Interviewer: The target is a phage related protein from Bartonella: MTKQQETIALKAYERLQELFAVKADGEVIATAMRILSCGLKISQNSDDEGMSLAYGMALETVSEWALIETVKRILRGEEKTISETFFPTTCEFVRLCRDLEEGLLTTANLVRKAVLNTQAKTVKQQERRENVIPLTKTAS

The starting nanobody, numbered sequentially along its chain, is: QVQLVESGGGLVQPGRSLRLSCAASGYISSLLLMAWYRQAPGKQRELVASILFDGSAEYADSVKGRFTISRDNGKNTVYLQMNSLKPEDTAVYYCNVFFQEYWGQGTQVTVSS

Modelled complex:
Amino acid sequence: MTKQQETIALKAYERLQELFAVKADGEVIATAMRILSCGLKISQNSDDEGMSLAYGMALETVSEWALIETVKRILRGEEKTISETFFPTTCEFVRLCRDLEEGLLTTANLVRKAVLNTQAKTVKQQERRENVIPLTKTAS
Amino acid sequence: QVQLVESGGGLVQPGRSLRLSCAASGYISSLLLMAWYRQAPGKQRELVASILFDGSAEYADSVKGRFTISRDNGKNTVYLQMNSLKPEDTAVYYCNVFFQEYWGQGTQVTVSS
């Protein structure tokens, strides 16, 4: 692994942490629900005020980025575990957002650990080279 | 292990354009970070462009302003639009997810008068 690759990997990890720190607020959640409602049907037993409160509570701890990306995936039919016709339940919606966040965090942590392990090996090899290869003074 | 298939290479004259494609099998891994690399004969493989999960991209200085990396998450595919090609862009081009030791066959790009 090159130092350029190490830099890009650590940058990816940092950007992920920065973006996931921004949580979905009520306005973003309401917008997401409005967009999904354009492409999916809401159950005929829905209570509008109760739905707004329930989805707000369910989604308040997910990142804004994961919410928006999940909305895109749902509209594109990329989420095979939910209905293509009906609006996802609170549990389905939260699970999709959480699975995306956890998957990216797991991948980013593995990448970060690989960088740290490579850097530790490089330092250890340099220490051995410096300790095993004595400074040679010219015979003069 | 993410399976990667590069395509779109060919023989072109200087100043022309090519669009490379990379189809990946793993969505989450390819979503986090995808990159294009190239290797000319007798040279080390070098990073050309990278794209993060949020769509932000970075480029090697030698290709800035000429190359554009982009992605289609629905197709799990990453693209490299190469404009104003120069003979020094001649190489085998590879895509990869970050830190995978497995590499595909790549796609040959040859720019010659």
């Amino acid at each position: 692994m090159t130092k350029q690759q190490e830099t890009i990997a650590l940058k990816a990890y940092e950007r992920l942490q920065e973006l996931f720190a921004v949580k979905a607020d009520g306005e973003v959640i309401a917008t997401a629900m409005r967009i999904l409602s354009c492409g999916l049907k809401i159950s005929q037993n829905s209570d509008d005020e109760g739905m707004s409160l329930a989805y707000g509570m369910a989604l308040e701890t997910v990142s804004e980025w994961a919410l928006i990306e999940t909305v895109k995936r749902i509209l594109r039919g990329e989420e095979k575990t939910i209905s293509e016709t009906f609006f996802p339940t609170t549990c389905e919606f939260v699970r999709l957002c959480r699975d995306l966040e956890e998957g990216l965090l797991t991948t980013a942590n593995l990448v970060r650990k690989a960088v740290l392990n490579t850097q530790a090996k490089t330092v250890k090899q340099q220490e051995r080279r410096e300790n095993v290869i004595p400074l040679t003074k010219t015979a003069s | 292990q993410v399976q990667l298939v590069e395509s779109g290479g060919g023989l072109v004259q200087p100043g022309r354009s090519l669009r490379l494609s990379c189809a990946a099998s793993g969505y989450i891994s390819s979503l986090l970070l995808m990159a294009w690399y190239r290797q000319a004969p007798g040279k080390q493989r070098e990073l050309v462009a990278s794209i993060l999960f949020d769509g932000s991209a970075e480029y090697a200085d030698s290709v800035k302003g000429r190359f554009t990396i982009s992605r289609d998450n629905g197709k799990n595919t990453v693209y490299l639009q190469m404009n104003s090609l120069k003979p020094e862009d001649t190489a085998v081009y590879y895509c990869n997810v970050f830190f995978q030791e497995y590499w595909g066959q790549g796609t040959q790009v040859t720019v010659s008068s």

Designer: The structures and binding effects described here may be plausible, but all are computed rather than measured.

Interviewer: The first variant is I28H/F53V. Binder I28 touches target G103 and L104, while F53 lies against target R15, L16, L19 and W65. What happens?

Designer: It outperforms the start in silico and becomes the template. H28 makes no lasting contact, V53 meets target W65 and L104, and binder L32 gains target L16, while binder Y27 leaves target R73. The smaller valine may let its neighbors settle closer, but neither substitution can be credited alone.

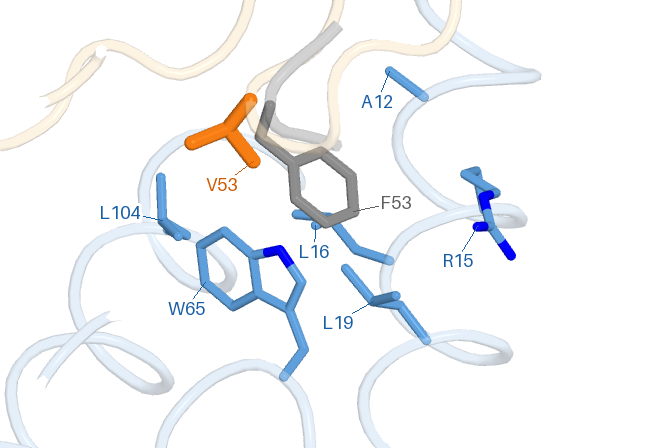
F53V is shown with the old side chain gray, the new one orange, and target residues including W65 and L104 blue. The close-ups each come from a single predicted structure, whose polar contacts are dashed; the discussion ignores those that don't recur across predictions.

Interviewer: What about L32Y/V53A? L32 rests on target L16, L104, T107 and A108, and V53 on W65 and L104.

Designer: This pair underperforms the template badly in silico. Y32 keeps those contacts and adds target V111, while A53 retains only W65. Burying a hydroxyl may be costly, as may shrinking the valine.

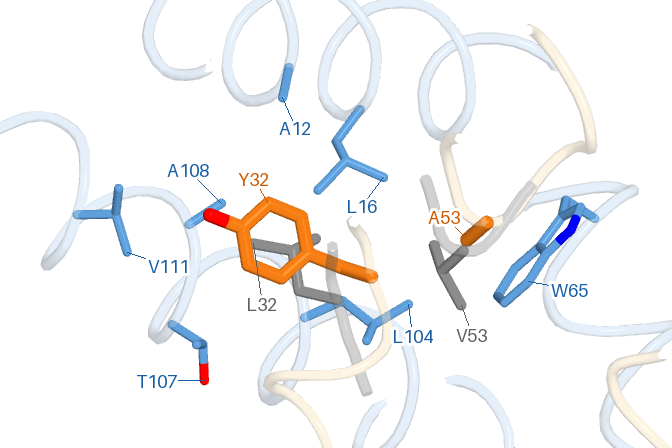
L32Y/V53A appears with target L16, W65, L104 and V111.

Interviewer: And L33V/F99Y, where L33 touches target I8, and F99 touches M1 and V111?

Designer: The prediction is about level, so the template stays. V33 only grazes target I8 and A12, and Y99 keeps both partners. These conservative changes seem tolerable together.

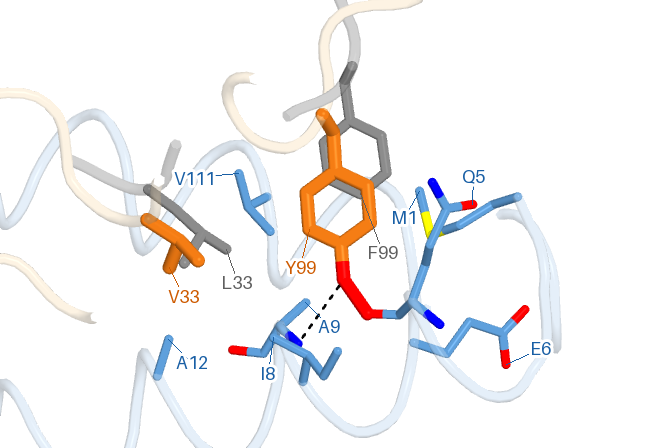
L33V/F99Y is drawn beside target M1, I8, A12 and V111.

Interviewer: Binder D54 forms a salt bridge with target R15 and touches L19. How does D54Y fare?

Designer: It underperforms by a wide margin in silico. The binder cannot be placed reliably, so its new contacts are unknown. A bulky neutral ring probably substitutes poorly for a small acid near arginine.

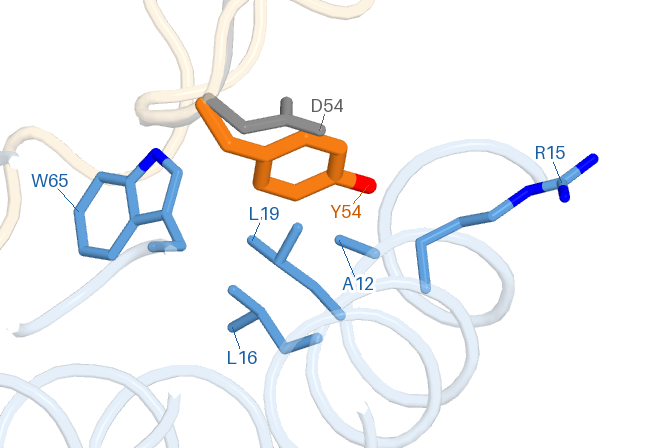
D54Y is shown with target R15, L19 and W65.

Interviewer: L52N changes a leucine lying against target A12 and R15. What follows?

Designer: This variant also underperforms heavily in silico, with no dependable binding arrangement. Leucine likely covers the alanine and the hydrocarbon stretch of the arginine, a job that suits polar asparagine poorly.

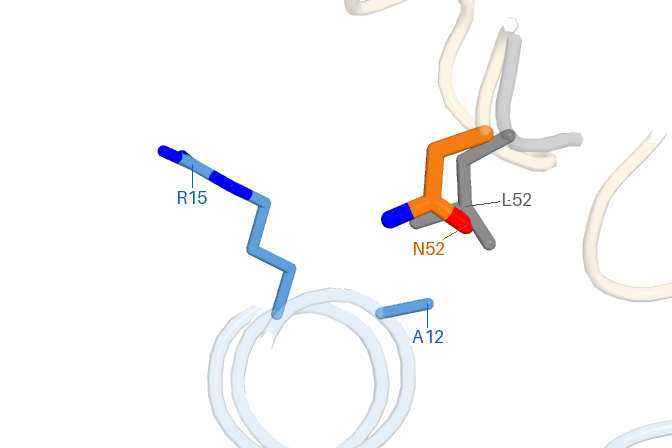
L52N appears next to target A12 and R15.

Interviewer: What does L32F do, at the leucine touching target L16, L104, T107 and A108?

Designer: It outperforms the template in silico and is carried forward. F32 trades target L104 for V111. Binder S29 gains a hydrogen bond to target T107, and binder L33 and L52 reach target A12 and L16 respectively, although binder V53 loses L104 and binder F99 loses V111. The ring may fit this largely nonpolar helical surface better with the loop as it stands.

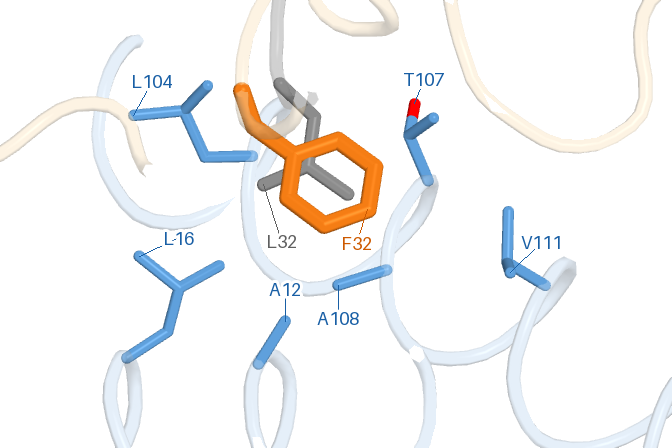
L32F is drawn among target L16, L104, T107, A108 and V111.

Interviewer: Next is H28I/S29G. H28 has no stable partner, while S29 touches target L104 and hydrogen bonds to T107.

Designer: In silico the pair outperforms the template and replaces it. The restored isoleucine now lies against target E69 and L100, and G29 bonds to T107 through its backbone. Binder F32 shifts from target V111 to A12, and V53 regains target L104, though binder Y37 loses a hydrogen bond to target Q5. Glycine may let the loop bend closer while isoleucine adds nonpolar contact, but their shares cannot be separated.

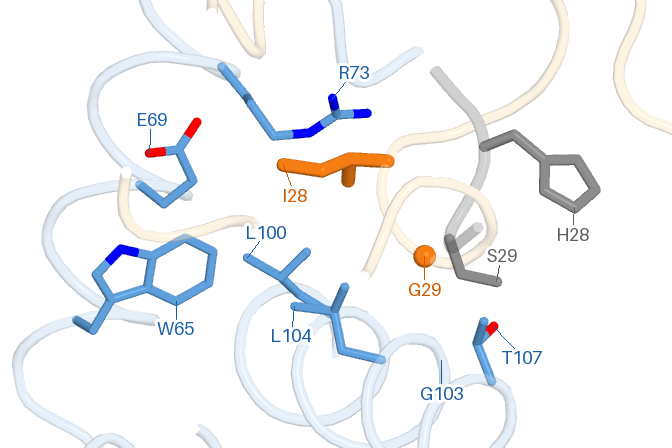
H28I/S29G is shown with target E69, L100, L104 and T107.

Interviewer: In this template, binder D54 touches target L19. What about D54T?

Designer: It underperforms sharply in silico. T54 meets target W65 instead, the salt bridge from binder D72 to target R76 disappears, and binder F99 leaves target Q5. Aspartate's charge or shape may help position the binder, even without a steady bridge to target R15.

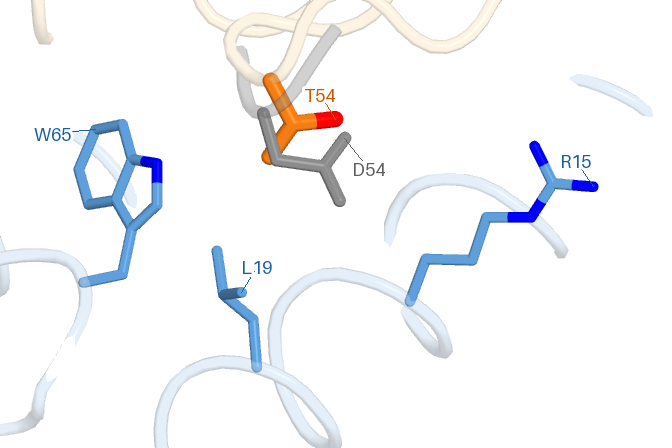
D54T appears with target R15, L19 and W65.

Interviewer: Binder S56 hydrogen bonds to target R15. How does S56T compare?

Designer: It roughly ties in silico and is not kept. T56 merely brushes R15, suggesting that the hydrogen bond contributes little.

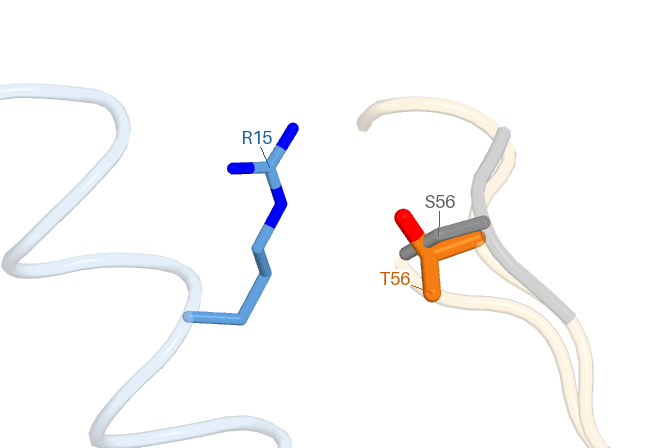
S56T is drawn beside target R15.

Interviewer: And L33V/D54V? L33 now contacts target I8 and A12, and D54 contacts L19.

Designer: The variant greatly underperforms in silico and yields no trustworthy placement. Losing aspartate is the likelier cause, since V33 is tolerated in an earlier pairing and both single replacements of D54 fare badly.

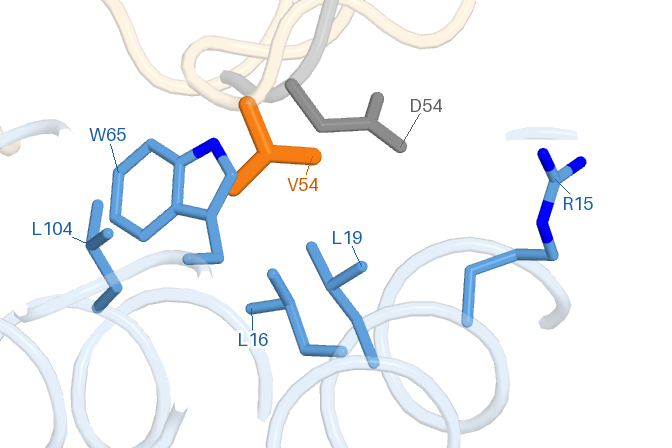
D54V is shown with target R15, L16, L19 and W65.

Interviewer: L33W/S50Y changes that same leucine on target I8 and A12, plus a serine that skims I8. What is the result?

Designer: It underperforms severely in silico. Both rings touch I8, but position 33 loses A12. Binder S56 and F99 lose target R15 and V115 respectively, while binder F98 gains target V111. Two large rings around one isoleucine may crowd the interface.

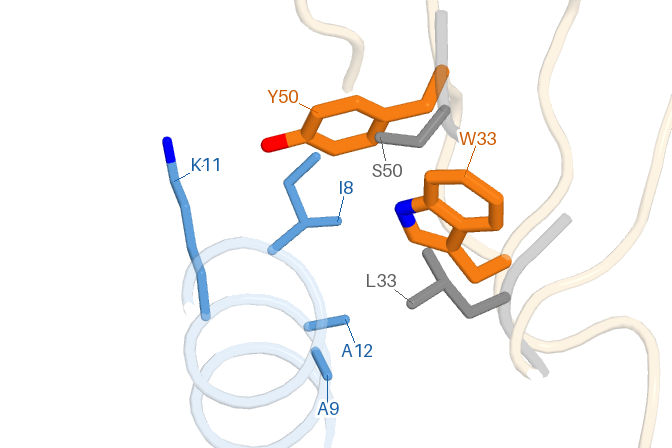
L33W/S50Y appears with target I8, A9, K11 and A12.

Interviewer: What of S30T/S50W? These serines make only glancing contact, with target T107 and I8 respectively.

Designer: The pair underperforms in silico, though less drastically. T30 remains marginal, while W50 presses against target I8 and R15. The binder loses its hydrogen bond to R15, its salt bridge to R76 and its contact with V115. Tryptophan's bulk may nudge it out of position, though that substitution is not isolated.

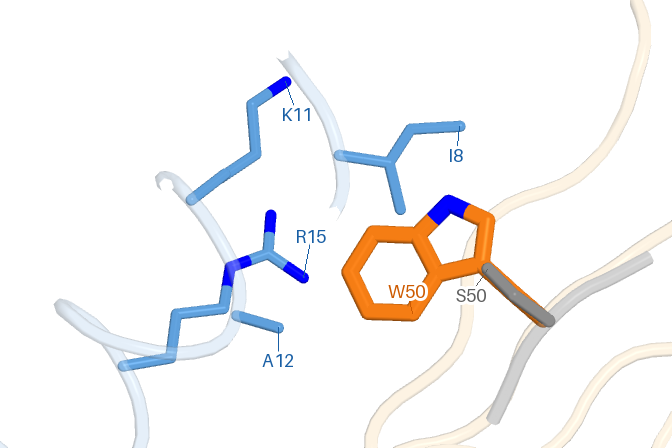
S50W is drawn with target I8, K11, A12 and R15.

Interviewer: Consider D54I/E58H. D54 touches target L19, and E58 forms a salt bridge with target K11.

Designer: In silico it underperforms by a long way, and the modelled arrangement is too uncertain to read. Removing two acids near target K11 and R15 probably spoils the charge match. Losing D54 could be enough, so the importance of E58 remains open.

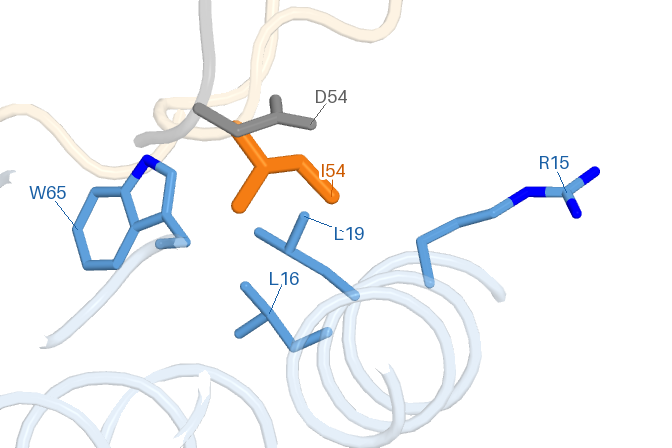
D54I is shown beside target R15, L16, L19 and W65.

Interviewer: How about S56W/F99Y? S56 bonds to target R15, while F99 contacts target M1, Q5, A9, V111 and V115.

Designer: The computed result hardly moves, and the template stands. W56 lies along target K11, A12 and R15, Y99 touches V111 and A114, and binder D54 gains target W65. Gains at one position may offset losses at the other, or both may simply be permissive.

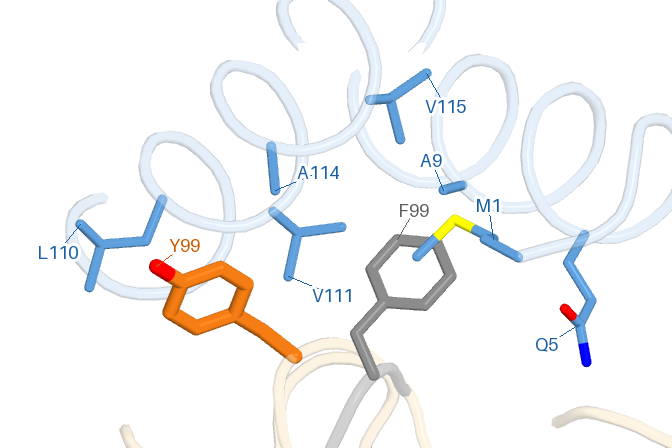
F99Y appears among target M1, Q5, V111, A114 and V115.

Interviewer: And L33I/S56Y, changing the leucine on target I8 and A12 and the serine bonded to R15?

Designer: It about matches the template in silico and is not adopted. I33 touches target A9 and A12, Y56 leans on R15, and binder Y37 regains its hydrogen bond to target Q5. A similarly sized aliphatic residue apparently serves at 33.

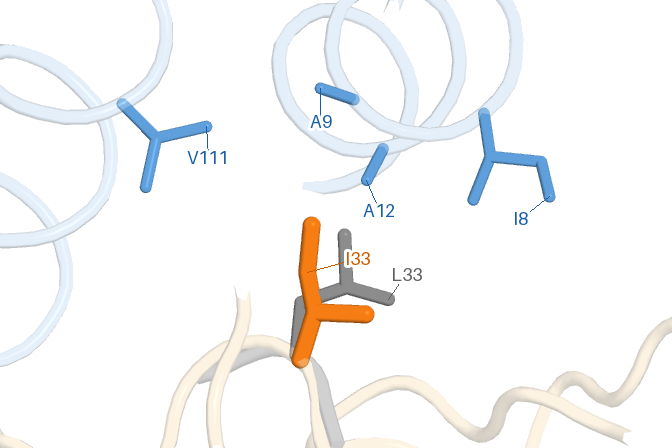
L33I is drawn with target I8, A9, A12 and V111.

Interviewer: F32L restores leucine where phenylalanine touches target A12, L16, T107 and A108. What happens?

Designer: The two are about even in silico, so F32 stays. L32 exchanges target A12 for L104 and keeps the rest. Phenylalanine's earlier advantage may depend on binder residues 28 and 29, which have since changed, but the contacts do not settle this.

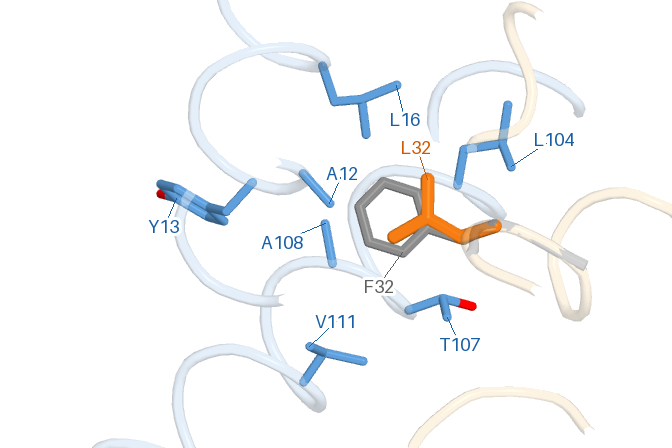
F32L is shown with target A12, L16, L104, T107 and A108.

Interviewer: Which design is best overall?

Designer: The template carrying S29G/L32F/F53V, with position 28 back at isoleucine, far outperforms the start in silico and has a confidently predicted interface. Its sequence is: QVQLVESGGGLVQPGRSLRLSCAASGYIGSLFLMAWYRQAPGKQRELVASILVDGSAEYADSVKGRFTISRDNGKNTVYLQMNSLKPEDTAVYYCNVFFQEYWGQGTQVTVSS

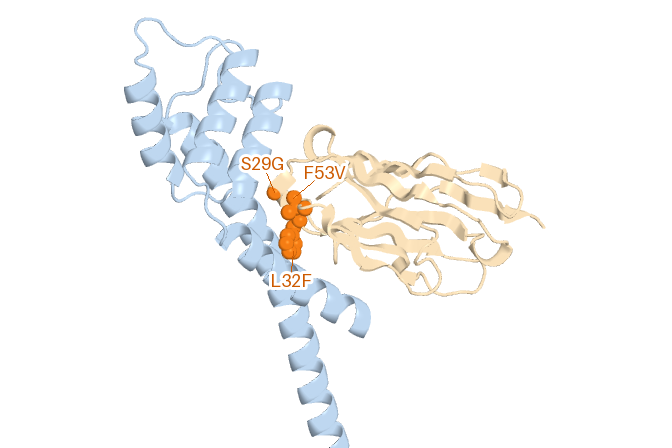
The whole final complex shows the target in pale blue and the binder in pale orange, with side chains that differ from the start as orange spheres.

Interviewer: What does this target want from a binder?

Designer: The predictions favor a nonpolar core against the target's helices. In CDR1, that means I28 on target L100, paired with G29, whose backbone bonds to target T107. Position 32 takes phenylalanine or leucine against target L16 and A108, and 33 takes a moderate aliphatic side chain near target A12. CDR2 supplies leucine at 52 against target A12 and R15, and valine at 53 against W65 and L104. In CDR3, aromatics at 98 and 99 cover target Q5, I8, A9 and V111.

Around that core, they favor aspartate at 54, since every variant replacing it falls far behind. Binder E58 and D72 form modelled salt bridges to target K11 and R76, though neither is changed alone, and position 56 accepts varied side chains. They argue against asparagine at 52, the Y32/A53 combination, and large rings at 50, especially alongside another at 33.